Nanobody substitutions against the IprA winged helix-turn-helix domain-containing protein from Serratia

Target sequence: MDYQIMAAEITLTPLKKNAPALFTQDDKPTEHILALQHALTPFGKKCSFPAGKKIRLFHNGIRHWFLLQSGEMSACRDSDGLKIANFREPSLAGIAETFYPKELLFFLAESPVELLMYQESDVLETLARENLWQSLVYIQAYIIQTLSIRDKLLSGNDTYEIVCNHLHMLMNEKEAFRLSTTVPRYIQQRTQLSRSGIMKILSDLRKGDYITIEKGILYAVNRLPKRY

Starting nanobody, numbered sequentially like the target: QVQLVESGGGLVQAGASLRLSCAASGSTSNIRILLMGWYRQAPGKQRELVAAIFPRIGIINYADSVKGRFTISRDRAKNMVYLQMNSLKPEDTAVYYCNFVYISRGEREDSWGQGTQVTVSS

Predicted structure:
């Protein structure tokens, strides 16, 4: 487990040159999310939560949707807490749970967050009244494709490939989020790899100057070798 | 940065019409405009949405209080956004703000005009 390392000089510039071409901000259906937010203006209860807060959509017999207005969040498997997606504003949650009501996920604030919380009945009525079902399809399709990309990054890959994929993912995260987590923690929270396996690969990559890590924080990923 | 300047406000009688204009300038190329909209803020109240256009997906939203009376439109060639306000009521009295929300260099940003006063006397 990472812990405080003695202070070191940090003057590094993050490099994105070798990051794989996955989804970008241009792929996110932000217009559709904002259109839903604007149509839902008469509703929505503002809620603020600190980092570490677990957020569930169903309680007291009422299913809710939320819209993330600021901060970072993860979707986590309920069974083991594994993080299967990380997302930032604007992001909408509640779609799958409303139409297939299984409690397979909970959500975790990775930073202080501001949410708009909606009762599902208000959302469904608004979608019908404003005829925003197509926007909902775009949003859900993006979520499905994001999860499919995650599955591709894990399935059929050996340990080295999985670590490399997550190094690239971490470099593509927003800078504030990347600086808020250590590399081993990020990978352990999103994969079923052992800590020792992760640390071995990171040590070798660091010794070879393929990555730059200071106090557990990832600053650079250079061209990674194909084989370990 | 996109810079916005509103015009067309003033004092009118109830039942009259006004047309607000919003001129966009600055770097409007190489950005993804997510929405263009009008908001208003009455004294002692919070800023509220009046109308918005989502140009890339073709959606237009209106606040319930202005549906049927107000029309938002754009002139793409002139980088202008308009709000036609018909059948004005005293409760429409507010400062009206133009707002663009866009993605620049991978980050979502917004720009606001300084506002134009609309006053509707009874």
């Amino acid at each position: 487990m990472d812990y405080q390392i003695m202070a070191a000089e940090i003057t590094l510039t993050p490099l994105k040159k070798n990051a794989p071409a996955l989804f970008t901000q241009d792929d996110k259906p932000t217009e559709h999310i904002l259109a839903l937010q604007h149509a839902l203006t008469p509703f929505g209860k503002k809620c603020s939560f600190p980092a570490g807060k677990k957020i569930r959509l169903f309680h007291n017999g009422i299913r809710h949707w939320f819209l993330l207005q600021s901060g970072e969040m993860s979707a986590c498997r309920d069974s083991d807490g594994l993080k299967i997606a990380n997302f930032r504003e604007p992001s909408l949650a509640g779609i799958a749970e409303t139409f297939y009501p299984k409690e397979l996920l909970f959500f975790l604030a990775e930073s202080p967050v501001e949410l708009l919380m909606y009762q599902e009945s208000d959302v469904l009525e608004t979608l019908a009244r404003e005829n925003l079902w197509q926007s909902l399809v775009y949003i859900q399709a993006y979520i499905i494709q994001t999860l499919s990309i995650r599955d591709k990054l894990l399935s059929g890959n050996d340990t080295y490939e999985i670590v490399c994929n997550h190094l690239h993912m971490l470099m593509n995260e927003k800078e504030a989020f990347r600086l808020s987590t250590t590399v081993p923690r990020y990978i352990q929270q999103r994969t079923q790899l052992s800590r020792s396996g992760i640390m071995k690969i990171l040590s070798d990559l660091r010794k070879g100057d393929y990555i730059t890590i200071e106090k557990g924080i990832l600053y650079a990923v250079n061209r990674l070798p194909k084989r370990y | 940065q996109v810079q916005l300047v509103e015009s067309g406000g003033g004092l009118v009688q109830a039942g009259a019409s006004l047309r607000l204009s919003c001129a966009a300038s600055g770097s409007t190329s190489n950005i993804r405009i997510l929405l263009m909209g009008w908001y208003r803020q009455a004294p002692g109240k919070q800023r509220e949405l009046v109308a918005a256009i989502f140009p890339r997906i073709g959606i237009i939203n209106y606040a319930d209080s202005v549906k049927g009376r107000f029309t938002i439109s754009r002139d793409r060639a002139k980088n202008m956004v308009y709000l036609q306000m018909n059948s004005l009521k005293p409760e429409d009295t507010a400062v009206y703000y133009c707002n663009f929300v866009y993605i620049s260099r991978g980050e979502r940003e917004d720009s606001w005009g300084q506002g134009t006063q609309v006053t509707v006397s009874s």

All structures and effects described here come from computational predictions of the binding interface, not from measurements.

The first variant makes R56K and I57K in the nanobody's CDR2, where R56 forms a salt bridge with target E31 and I57 rests against target E31 and H32. Placed in the starting design, the pair shifts predicted binding very unfavorably. No reliable pose emerges. Lysine keeps the charge at 56 but may not reproduce arginine's broad, hydrogen-bonding tip, and at 57 it puts a charge where a nonpolar group sat.

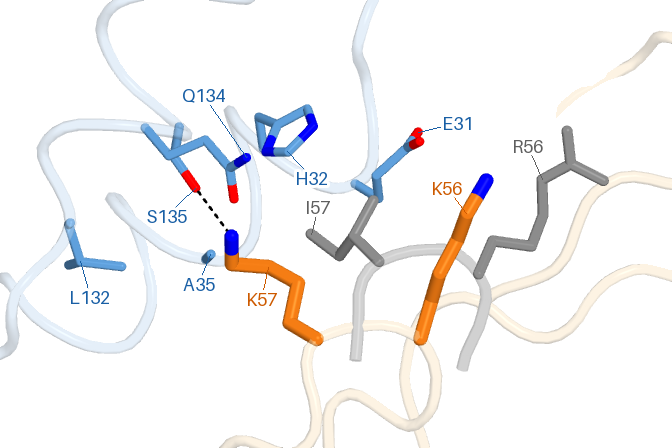
R56K and I57K near target E31 and H32, with old side chains gray, new ones orange and target residues blue. Only one of the repeated predictions is pictured each time, with dashes for its possible hydrogen bonds; the text goes by what most predictions agree on, which may be fewer bonds.

Next come N61S in CDR2 and R108I in CDR3. N61 hydrogen-bonds to the backbone of target A35, while R108 only grazes target T30, L34, E89 and P90. Here's the takeaway: predicted binding improves, and both substitutions are kept. S61 has no consistent partner at this stage, but I108 settles against target P90. A nonpolar side chain plausibly suits the proline ring, though the serine may also contribute.

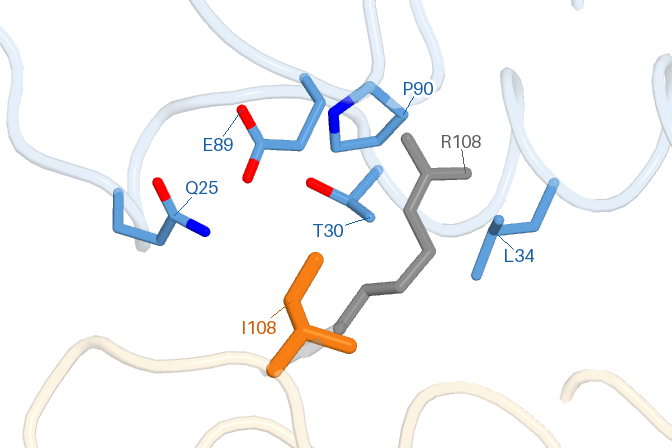
R108I near target E89 and P90.

R56K is then paired with I57A, again replacing the nanobody residues that meet target E31 and H32. The change seems to hurt predicted binding badly, and the complex cannot be placed with confidence. A second lysine is therefore not needed for such a loss, which could reflect the missing arginine, alanine's small surface or both.

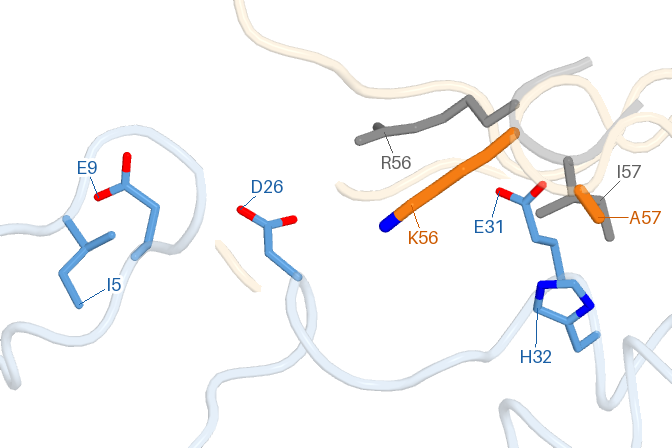
R56K and I57A with target D26, E31 and H32.

R56H and I57P alter the same salt bridge and neighboring packing. In the best design so far, they shift modelled binding sharply for the worse. The pose is again uncertain. Histidine is shorter than arginine and mostly uncharged, and proline restricts the loop backbone, so either could disturb the fit.

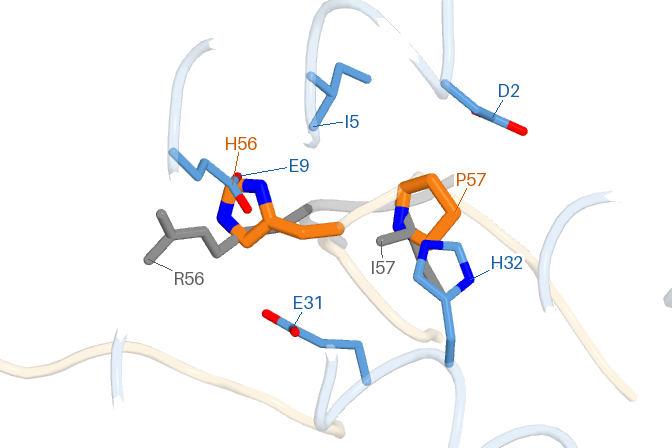
R56H and I57P near target E31 and H32, with the variant laid onto the earlier design's pose.

The following variant combines L34H in CDR1 with A52T in CDR2. Nanobody L34 lies against T30, E31 and L34 of a target helix, and A52 just brushes target H38. The takeaway is that predicted binding deteriorates greatly. No dependable pose remains. A polar ring may be a poor substitute in a leucine-to-leucine contact, but the threonine's part is not separated.

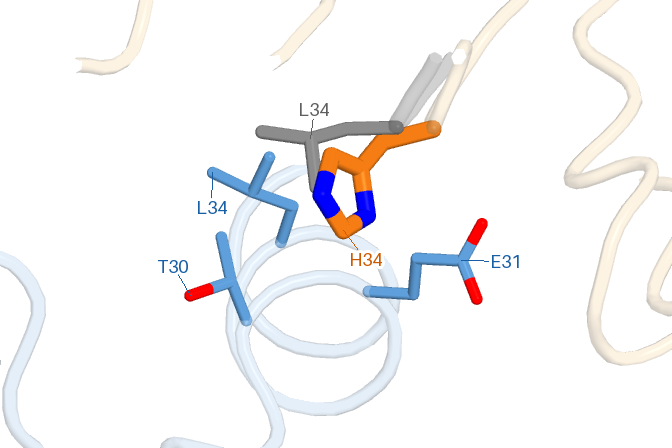
L34H beside target T30, E31 and L34.

F54E replaces a CDR2 phenylalanine that covers target E31, L34, A35 and H38. This change seems to hurt a great deal in the predictions, leaving no trustworthy pose. Glutamate probably fits badly because it removes the ring from a partly nonpolar patch and brings a negative charge toward target E31.

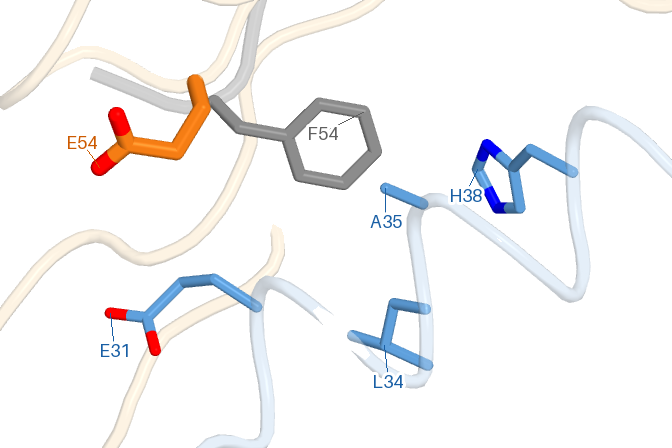
F54E near target E31, L34, A35 and H38, with the variant laid onto the earlier design's pose.

A52L and I103L change the alanine at the edge of target H38 and a CDR3 isoleucine touching target Q25. Added to the best design so far, they shift predicted binding favorably and are carried forward. L52 now packs against target H38, and L103 against target D26. The backbone of nanobody G106 gains a hydrogen bond to target R88. The framework loses its L49 contact with target H38, along with both the K67 salt bridge and the D64 like-charge approach to target E130. Leucine may fill space that alanine left empty, but neither substitution can be credited alone.

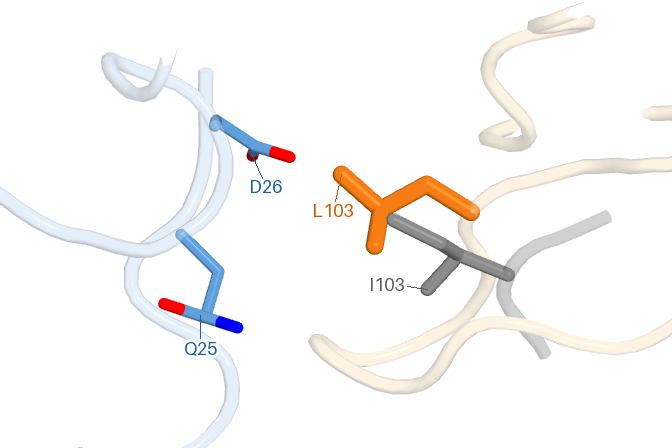
I103L beside target Q25 and D26.

L35S changes a CDR1 leucine that by now rests on target L34. The upshot is that computed binding improves, so the serine stays. It makes no lasting target contact, and the contacts do not explain the gain. A smaller side chain may leave its neighbors more room.

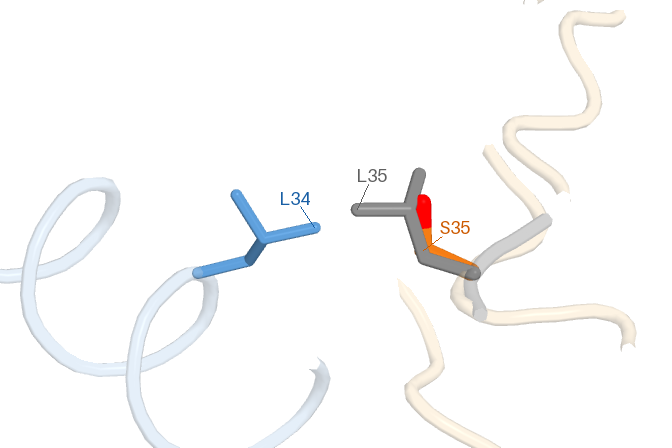
L35S near target L34.

F54Y and R56M are tried together. Nanobody F54 now sits on target L34 and A35, while R56 both packs against and forms a salt bridge with target E31. The pair seems to hurt predicted binding severely, and no convincing pose is found. Methionine is long but uncharged, so it cannot make the salt bridge, and tyrosine adds a hydroxyl that must be accommodated.

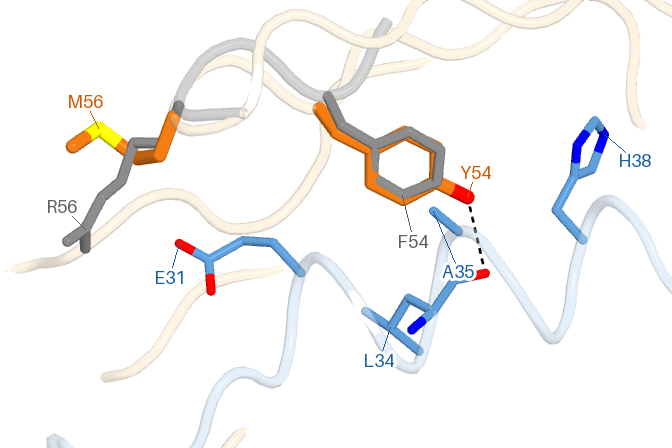
F54Y and R56M with target E31, L34, A35 and H38.

F54Y alone modifies the ring over target L34 and A35. In the best design so far, it shifts predicted binding unfavorably, though less than the preceding pair. Y54 keeps those contacts, touches target E31 and hydrogen-bonds to the backbone of target L34, but nanobody R56 loses its salt bridge. The new bond apparently does not repay that loss. The comparison also suggests that R56M added to the previous variant's drop.

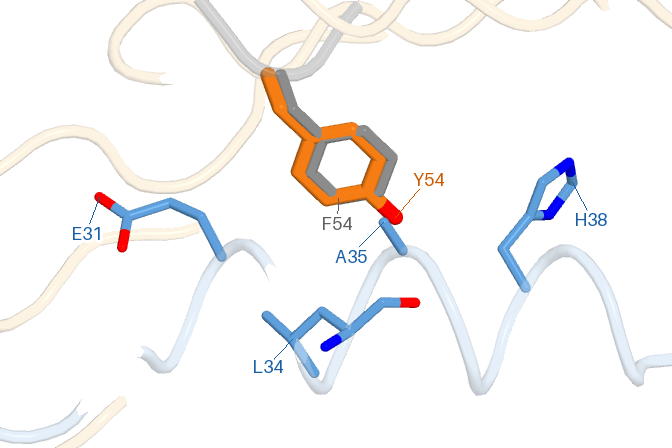
F54Y with target E31, L34, A35 and H38.

R56Q and I57V return to the arginine paired with target E31 and the isoleucine against target E31 and H32. Here's the takeaway: modelled binding deteriorates steeply. Q56 still touches target E31, but without a salt bridge. V57 keeps the isoleucine's partners and adds target A35, nanobody I59 reaches target L132, and nanobody E107 is no longer close to the like-charged target E89. With so much packing retained, the missing salt bridge is the likeliest cause, although valine is not tested alone.

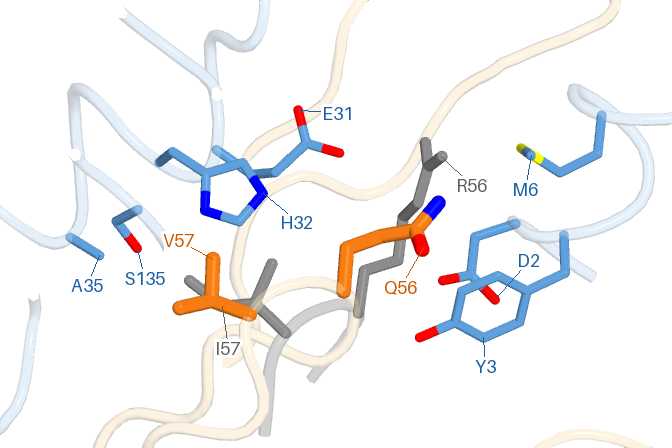
R56Q and I57V near target E31, H32 and A35.

L34Y and F54H replace two nanobody residues that share target L34, the leucine also touching target T30 and E31 and the phenylalanine target A35. These changes seem to do heavy harm to predicted binding. The pose is unresolved. Tyrosine may crowd the helix, while histidine offers a smaller, more polar ring than phenylalanine.

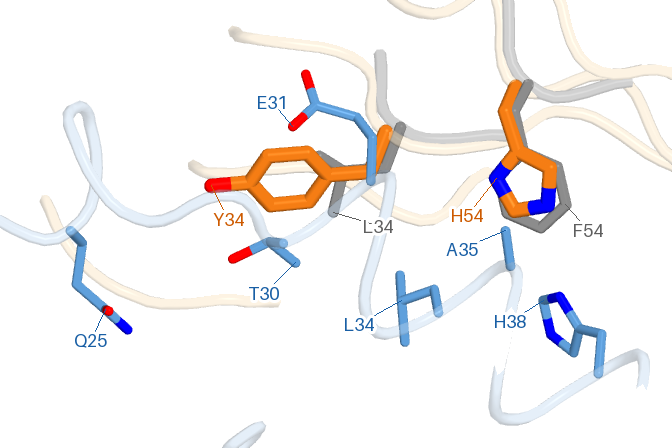
L34Y and F54H along target T30, E31, L34 and A35.

L103V shortens the CDR3 side chain resting on target D26. Placed in the best design so far, it shifts computed binding strongly in the unfavorable direction. V103 has no stable target contact. Isoleucine and leucine both reach the target from here, so valine is probably too short.

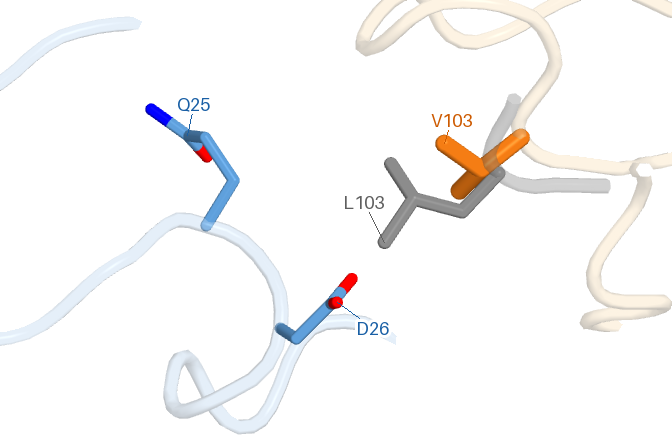
L103V near target Q25 and D26.

L34I and E107D alter the nanobody leucine against target T30, E31 and L34 and the CDR3 glutamate near the like-charged target E89. The takeaway is that predicted binding holds about steady, and neither substitution is kept. I34 retains target T30 and E31 but loses target L34. D107 forms a salt bridge with target R88, and the nanobody G106 backbone hydrogen-bonds to target Q25. The polar gains may offset the lost packing, or both effects may be small.

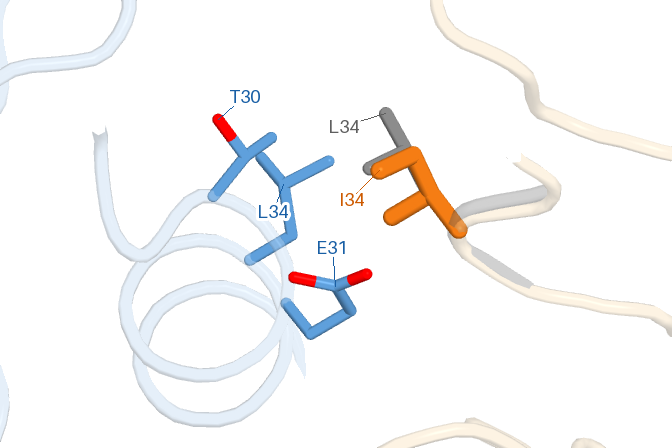
L34I beside target T30, E31 and L34, with the old binder laid onto the new pose.

The best design overall carries L35S, A52L, N61S, I103L and R108I. It is predicted to bind far better than the start, with a confidently modelled interface in which S61 now touches and hydrogen-bonds to target H38.

Final sequence: QVQLVESGGGLVQAGASLRLSCAASGSTSNIRILSMGWYRQAPGKQRELVALIFPRIGIISYADSVKGRFTISRDRAKNMVYLQMNSLKPEDTAVYYCNFVYLSRGEIEDSWGQGTQVTVSS

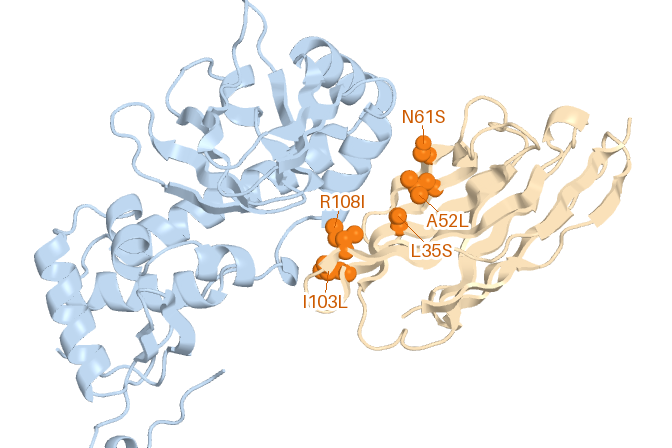
The whole final complex, with the target pale blue, the nanobody pale orange and side chains that differ from the start as orange spheres.

The predictions favor a binder that pairs positive charge with target E31 and covers the neighboring helix surface with nonpolar side chains. Nanobody R32 and R56 supply the charge, and R32, never varied, also hydrogen-bonds to the backbone of target D26 and K28. Every variant replacing R56 fares far worse, although each includes a second substitution. Around target T30, L34, A35 and H32, the favored nanobody residues are leucine or possibly isoleucine at 34, phenylalanine at 54 and isoleucine at 57.

Toward the edges, the predictions favor serine at nanobody position 35 and a leucine-length side chain at 103 for target D26. L52 and S61 at target H38, and I108 at target P90, are supported only as parts of paired substitutions. The modelled results argue against glutamate or tyrosine at 54, valine at 103, polar rings at 34 and any change that gives up the R56 salt bridge, even if it adds contacts elsewhere.